# Designing a minibinder against ribosomal protein bL9

The target was large ribosomal subunit protein bL9 from Lentisphaera, or possibly one domain of it.

Target sequence: MAIEVVLLDNIEKLGKVGDTVKVANGYARNFLFPRDLAVHASQAVLKQIEARRAKVAEVHAAEVAVAQELAAKINETSITIPMQAGEDDKLFGSVTVTEIHDLLAKDGIEVDRRKIAVGEAIKTLGVHEVSVKVHAEVSATLKVWVVKA

Starting binder sequence: SEEARKELEELRKEQKELEREMEEAKEKIMKGEDTKEEFRRVFKKFDEILDKLVEMAKKGMSSEEIREMRERLVRALGELLIAIAKRAEKESQ

This is the structural model for those sequences.
């Protein structure tokens, strides 16, 4: 049967820390509780969490709204990086996350370097798409134009 | 802005201090000490920090840093509430 638990960590496809979710009893007892990933939602625990749930949700909603605005700006932004290239449009080096970060900062876009995911290294001329994770729930796509210097 | 950046750093200090106080309260209740006044103070500080987080989030400040603070606070609160609930159940038996 299902029981209510309070999550102590973010769990993919189940919920975020602080969420009260219903899970199968066996899942809670055999996986969540032993790993300190959740605890049984007693009446006292639920009451205290519920007293603060609306305010916590308000913080979260404001985070997401601001992140969505930034993502929209990034989605409309492109940066141009002149690089030296040889045969077949291959670069002598690669485009670094630091250079992408610095160019975004010049456009007034401040994001953590660790949130800029290049994926496969950028070693050719042309247009590349770079993912920017502005928030845990919000990502944007940046167009990076690598042109021959 | 520089003023907004300083406000965020101060709030982060308050959040870290509260986490320490919550951990101390949790340890005291596990040892069976009377912690009612300490809990009242800790919960009040928690609510005050949440109010400040809402304000800072609405100003468009570092949403990732605010998310981290929110998640840490909720985790710490959950752990403290569990310790309180376990103690209350033991005493009622």

All structures and effects on binding described here were predicted by computation, not measured.

## Contacts along the binder's second and third helices

The first trial, D47→E, gave a poorer predicted binder than the starting design, which remained the parent sequence. D47, in the binder's helix 2, had formed a salt bridge with target R52. Glutamate kept the negative charge on a side chain one methylene group longer, so charge alone was apparently not enough. The variant could not be placed on the target with confidence, leaving its contacts unknown.

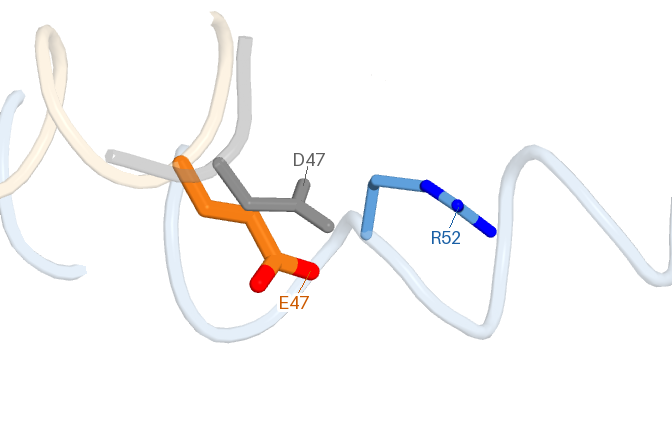
D47→E beside target R52, with the old side chain in gray, the new one in orange and the target in blue. Dashes in these pictures mark polar contacts in a single prediction; the text follows the consensus of the predictions, so the two can differ.

With A57→F + I66→K, the modelled interface deteriorated sharply. Binder A57, in helix 2, had rested on target A62, and binder I66, in helix 3, on target E63. No reliable pose emerged. Phenylalanine may have been too bulky for an alanine's place, or lysine a poor substitute for a branched hydrophobic residue despite the acid nearby, but the two effects could not be separated.

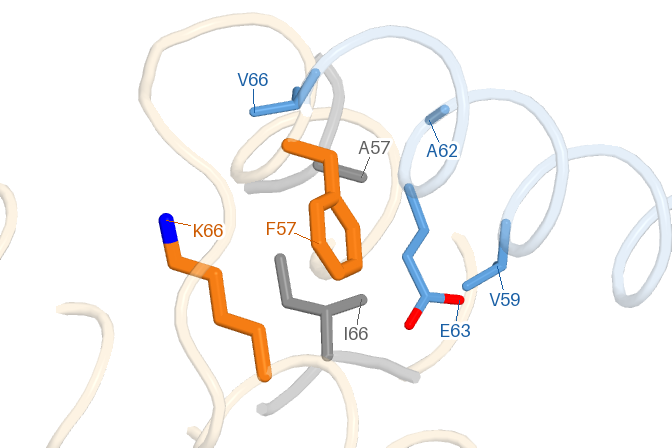
A57→F + I66→K with target V59, A62, E63 and V66.

E71→Q + L77→W, both in helix 3, also produced a poorer predicted binder. Binder E71 had packed against target V17, while L77 had only grazed target I49 and R52. One edit removed a charge and the other added a large ring system. Either could have been responsible, and the variant's position was too uncertain to show which.

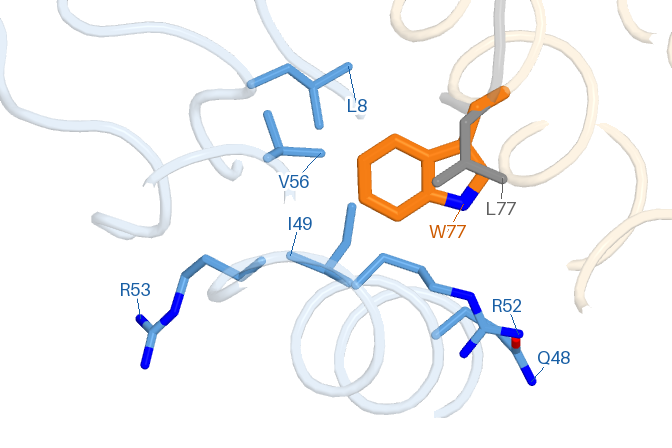
L77→W among target L8, Q48, I49, R52, R53 and V56.

D47→S + L81→F was a far poorer predicted binder, again without a dependable pose. Serine could not reproduce the salt bridge from binder D47 to target R52. Binder L81, in helix 3, had nestled against target V45, Q48 and I49, where a rigid phenyl ring may have fitted less well. Neither change was tested alone.

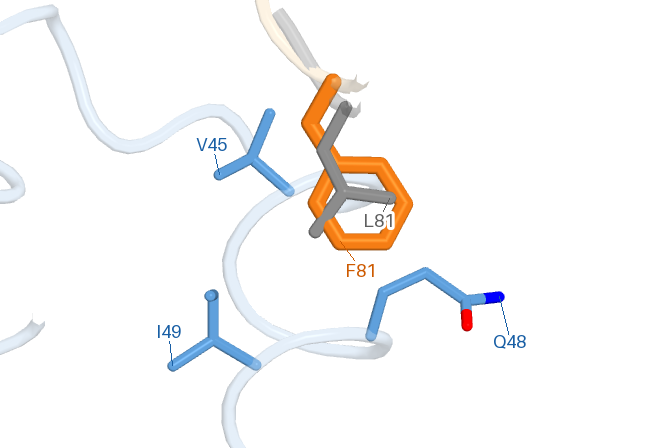
L81→F with target V45, Q48 and I49, the variant laid onto the earlier design's pose.

The single edit R70→Q caused a large deterioration of the modelled interface. From helix 3, binder R70 had lain against target V56, V59, H60 and E63 and formed a salt bridge with that glutamate. Arginine offers both a long aliphatic stem and a charged tip, whereas glutamine is shorter and neutral. The variant had no trustworthy placement, but the result suggested that reach, charge or both mattered here.

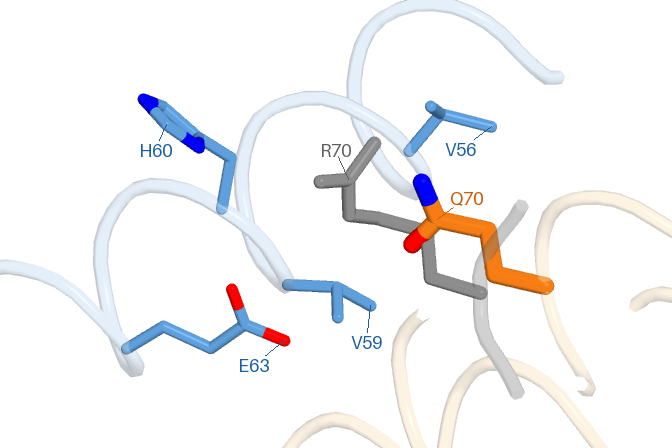
R70→Q with target V56, V59, H60 and E63.

The modelled interface deteriorated greatly with F46→K + R75→M as well, and no pose could be settled. Binder F46, in helix 2, had packed on target R52, so lysine put a positive charge where an aromatic ring had met an arginine. Binder R75, in helix 3, had made a hydrogen bond to the backbone of target L8 and a salt bridge with target D9, neither of which methionine could replace. Both were plausible causes. None of these variants was carried forward.

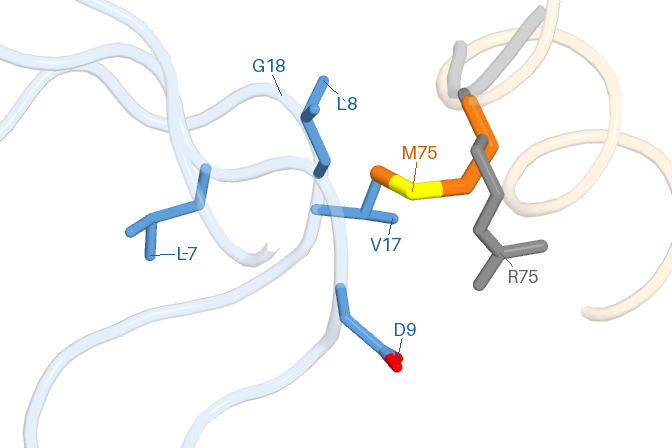
R75→M with target L7, L8, D9, V17 and G18, the variant laid onto the earlier design's pose.

## The edges of the interface and the loop between the helices

A88→E yielded a better predicted binder and became the parent sequence. Near the end of the binder's helix 3, alanine had made no consistent contact, while the longer glutamate just reached target S42 and A44. Elsewhere, binder F43 gained packing on target R52, and binder E64 a hydrogen bond to the backbone of target A136. A carboxylate suits a neighbouring serine hydroxyl, but the local contact was faint, and the benefit may have been partly indirect.

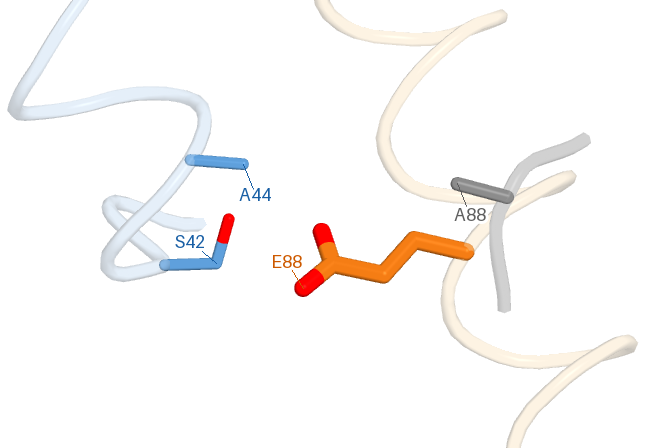
A88→E near target S42 and A44.

V54→L left the modelled interface essentially unchanged and was not retained. In the binder's helix 2, valine and leucine both packed on target E58 and V59. The site appeared to accommodate the extra carbon without profiting from it.

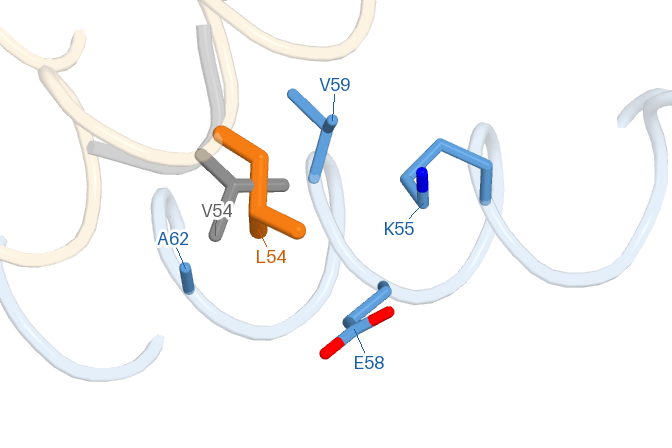
V54→L with target K55, E58, V59 and A62.

V54→L + M61→E was likewise neither a better nor a poorer predicted binder, and the parent sequence stood. This time binder L54 also reached target K55. In the loop between the binder's helices 2 and 3, M61 had brushed target V66, whereas glutamate found no lasting partner. That marginal contact seemed dispensable.

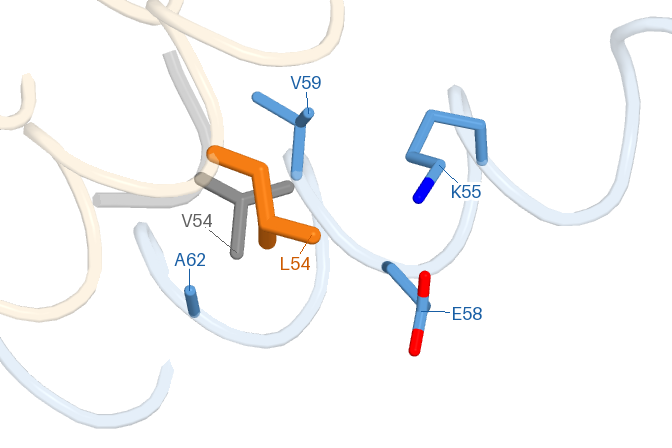
V54→L, from the variant with M61→E, beside target K55, E58, V59 and A62.

With R12→K + E64→D, the modelled interface improved, and both edits entered the parent sequence. Binder position 12, in helix 1, had no stable contact with the target before or after. At binder position 64, in helix 3, the hydrogen bond to the backbone of target A136 gave way to a salt bridge with target K115. This charge pairing was the likelier explanation, although it was not isolated. Packing also shifted: binder L50, A57 and K58 gained contact with target R52, V59 and E58, respectively, while binder F43 left target Q48 and R52, and binder R70 stopped packing on target E63.

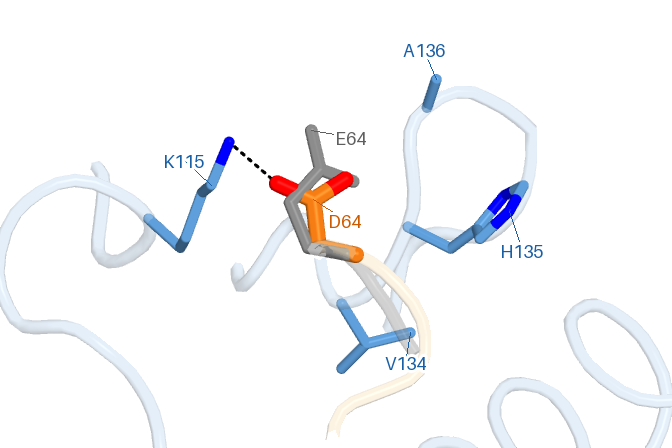
E64→D with target K115, V134, H135 and A136.

## The target's helical face and its flanking strands

G60→W + L81→H made no appreciable difference to the modelled interface's quality and was set aside. Binder G60, in the loop, had lightly touched target V66, but tryptophan made no persistent contact. Binder position 81 exchanged target V45, Q48 and I49 for L46 as the pose shifted. Binder F39 and F43 gained packing on target V45, F43 also on Q48, while the contacts newly acquired by binder L50, A57 and K58 disappeared. Gains and losses may have cancelled.

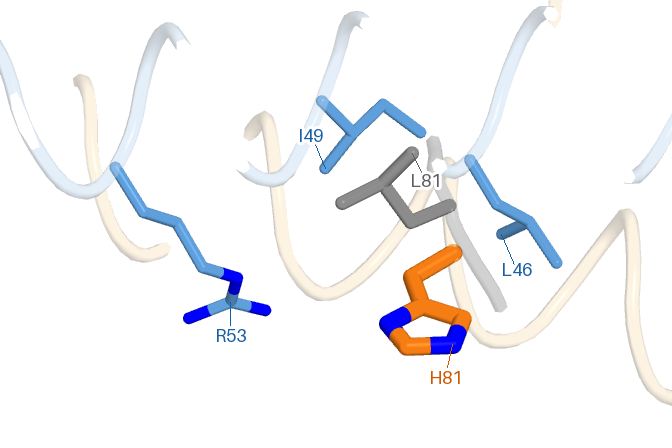
L81→H with target L46, I49 and R53, the old binder laid onto the new pose.

E79→K + I82→V, both in helix 3, gave a better predicted binder and was carried forward. Binder position 79 only skimmed target L8 with either charge. Binder I82 had packed on target L8 and V39, and the smaller valine kept only V39. These contacts did not explain the improvement. Reversing the charge might have suited the acidic target residues D9 and D36, but no salt bridge appeared.

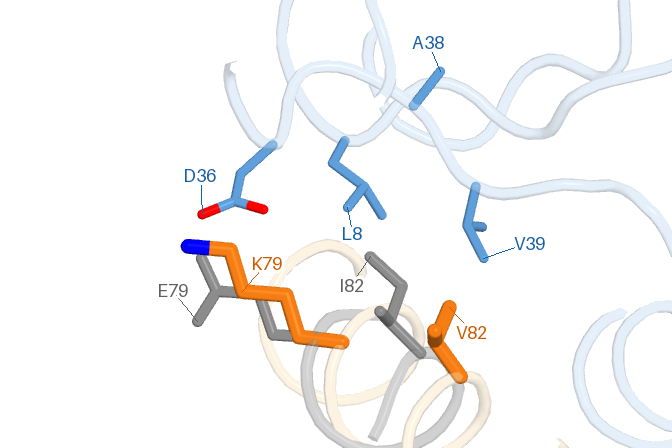
E79→K + I82→V with target L8, D36, A38 and V39.

The modelled interface improved with S63→V + G78→Q, which became the parent sequence. Early in helix 3, binder S63 had lain against target E63. Valine instead packed on target V66, A67 and H135, a largely nonpolar patch suited to a small hydrophobic side chain. Further along, binder G78 had scarcely met target L8, whereas glutamine packed on it and formed a hydrogen bond to its backbone. Glutamine also favors helices more than glycine does. Either edit, or both, could have helped.

Elsewhere, binder F43 regained target R52 and binder I66 reached target V66. Binder R67 lost its packing on target H135 and A136 and a backbone hydrogen bond to target E63, and came close to the similarly charged target K115.

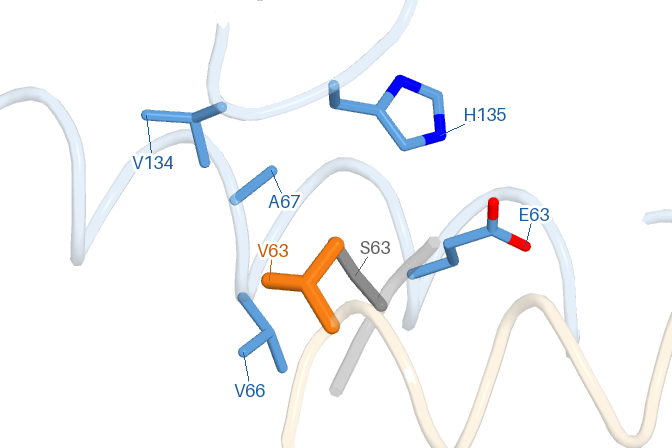
S63→V with target E63, V66, A67, V134 and H135.

L77→M was a poorer predicted binder and was dropped, even though methionine packed on target R52, which the leucine in helix 3 had only grazed. Binder F46, D47 and L50 also gained contact with target V56, K55 and V59, respectively. However, the salt bridge between binder K58 and target E58 was lost, as was the hydrogen bond from binder Q78 to target L8. Together with the earlier tryptophan variant, this hinted that a longer side chain here could disturb the wider fit.

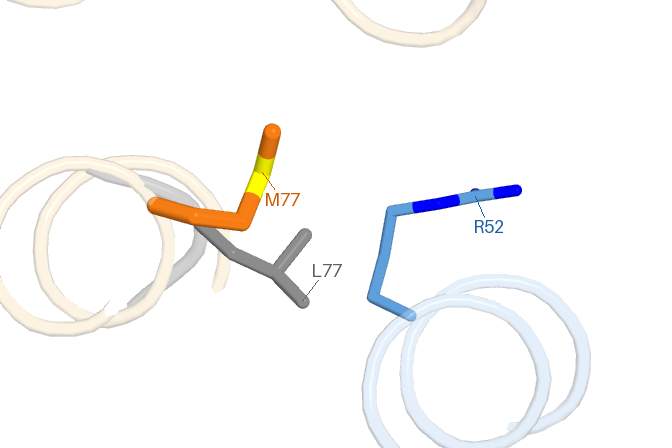
L77→M beside target R52.

## Helix 3 around target E63

Under R67→A + V74→A, both in helix 3, the modelled interface deteriorated. Binder R67 had packed on target E63 while lying near target K115. Alanine removed that possible repulsion but made only a backbone hydrogen bond to E63. Binder position 74 touched target V56 lightly with either residue. The pose shifted, binder V63 left target V66 and A67, and the salt bridge from binder K58 broke. Any electrostatic relief was apparently outweighed, and the parent sequence was kept.

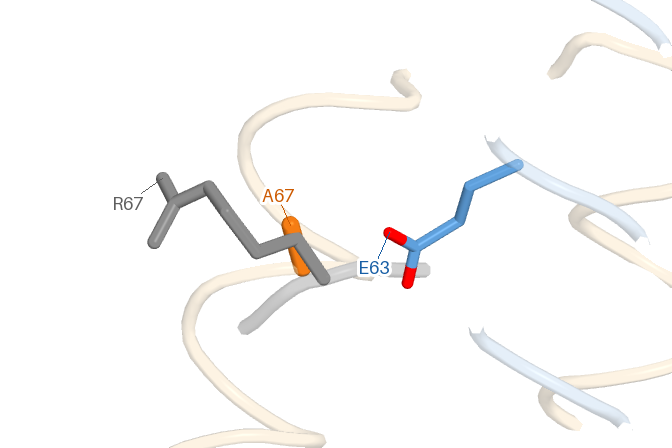
R67→A beside target E63.

V63→L + V74→A also made a poorer predicted binder. In a shifted pose, binder L63 packed on target E63 rather than on the patch of V66, A67 and H135 that valine had covered. Binder A74 still just touched target V56. Binder I66 lost target V66, binder R67 lost its packing on target E63, and binder K58 lost its salt bridge. Leucine may have been too long for valine's site, though the edit at position 74 could have contributed.

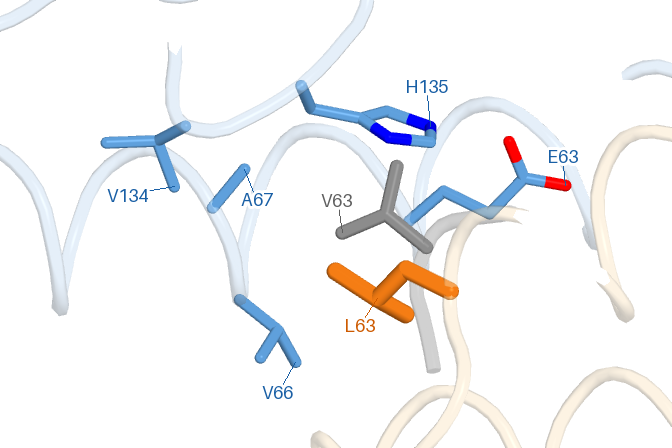
V63→L, from the variant with V74→A, among target E63, V66, A67, V134 and H135.

The modelled interface deteriorated with V63→L + R67→A too. Binder L63 packed on target E63 and A67 but no longer on V66 or H135, and binder A67 made only glancing contact with target E63 and H135. The pose moved, bringing binder A57 onto target A62 and E63, and binder R70 onto target V56. These gains evidently did not offset the losses, which included binder K58's salt bridge, I66's packing on target V66 and Q78's hydrogen bond.

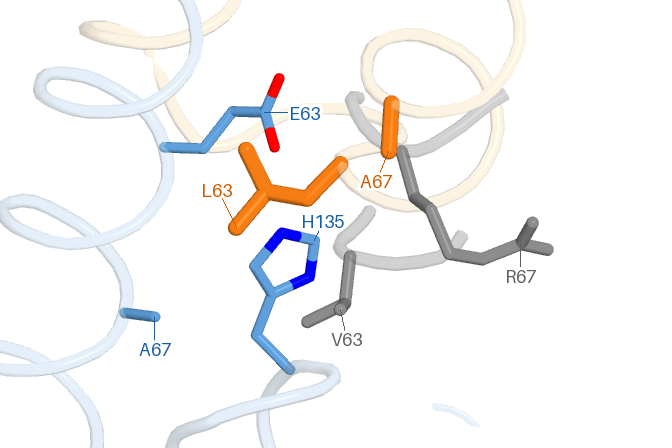
V63→L + R67→A with target E63, A67 and H135, the old binder laid onto the new pose.

V63→L + E89→A was a poorer predicted binder, leaving the parent sequence in place. Near the end of helix 3, binder A89 packed on target V39, where glutamate had made no regular contact. Binder L63, however, again moved onto target E63, the pose shifted, and binder K58 and I66 lost the same contacts as before. Leucine at position 63 was never tested alone, but deterioration with three different companion edits pointed to it as the likely cause.

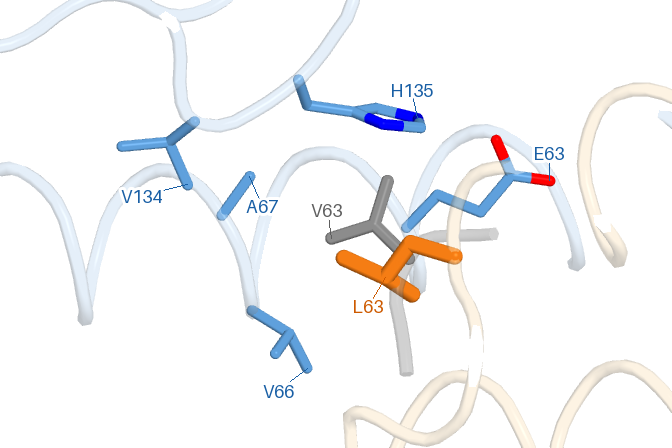
V63→L, from the variant with E89→A, among target E63, V66, A67, V134 and H135.

## The resulting design and the target's preferences

The best design carried R12→K + S63→V + E64→D + G78→Q + E79→K + I82→V + A88→E. It was a far better predicted binder than the starting design, and its interface was modelled with confidence.

Final binder sequence: SEEARKELEELKKEQKELEREMEEAKEKIMKGEDTKEEFRRVFKKFDEILDKLVEMAKKGMSVDEIREMRERLVRALQKLLVAIAKREEKESQ

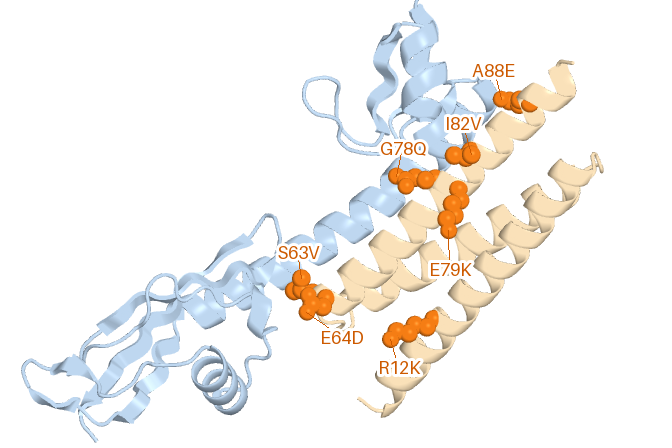
The whole final complex, with the target in pale blue, the binder in pale orange and side chains that differ from the start as orange spheres.

The predictions favored two binder helices laid along the target helix spanning A44 to A67. In helix 2, aromatic F43 and F46 met target R52, and aliphatic L50, L53 and V54 covered the stretch around target V56 and V59, with leucine tolerated at position 54. Binder D47, D51 and K58 paired with the opposite charges of target R52, K55 and E58.

In helix 3, the predictions favored arginine at position 70, to pack on target V59 and H60 and pair with E63. They also supported a compact valine at 63 for target V66, A67 and H135, aspartate at 64 for target K115, and glutamine at 78 for target L8, although each arrived with another edit. Aliphatic L81, V82 and A85 covered target V45, I49 and V39, and glutamate at 88 ended up hydrogen-bonded to target S42.

The predictions argued most directly against glutamate at binder position 47, glutamine at 70 and methionine at 77. Paired edits also cautioned against leucine at 63, trimming R67 or V74 to alanine, and replacing F46 or R75. Added packing was generally not favored when it came at the expense of existing salt bridges and hydrogen bonds.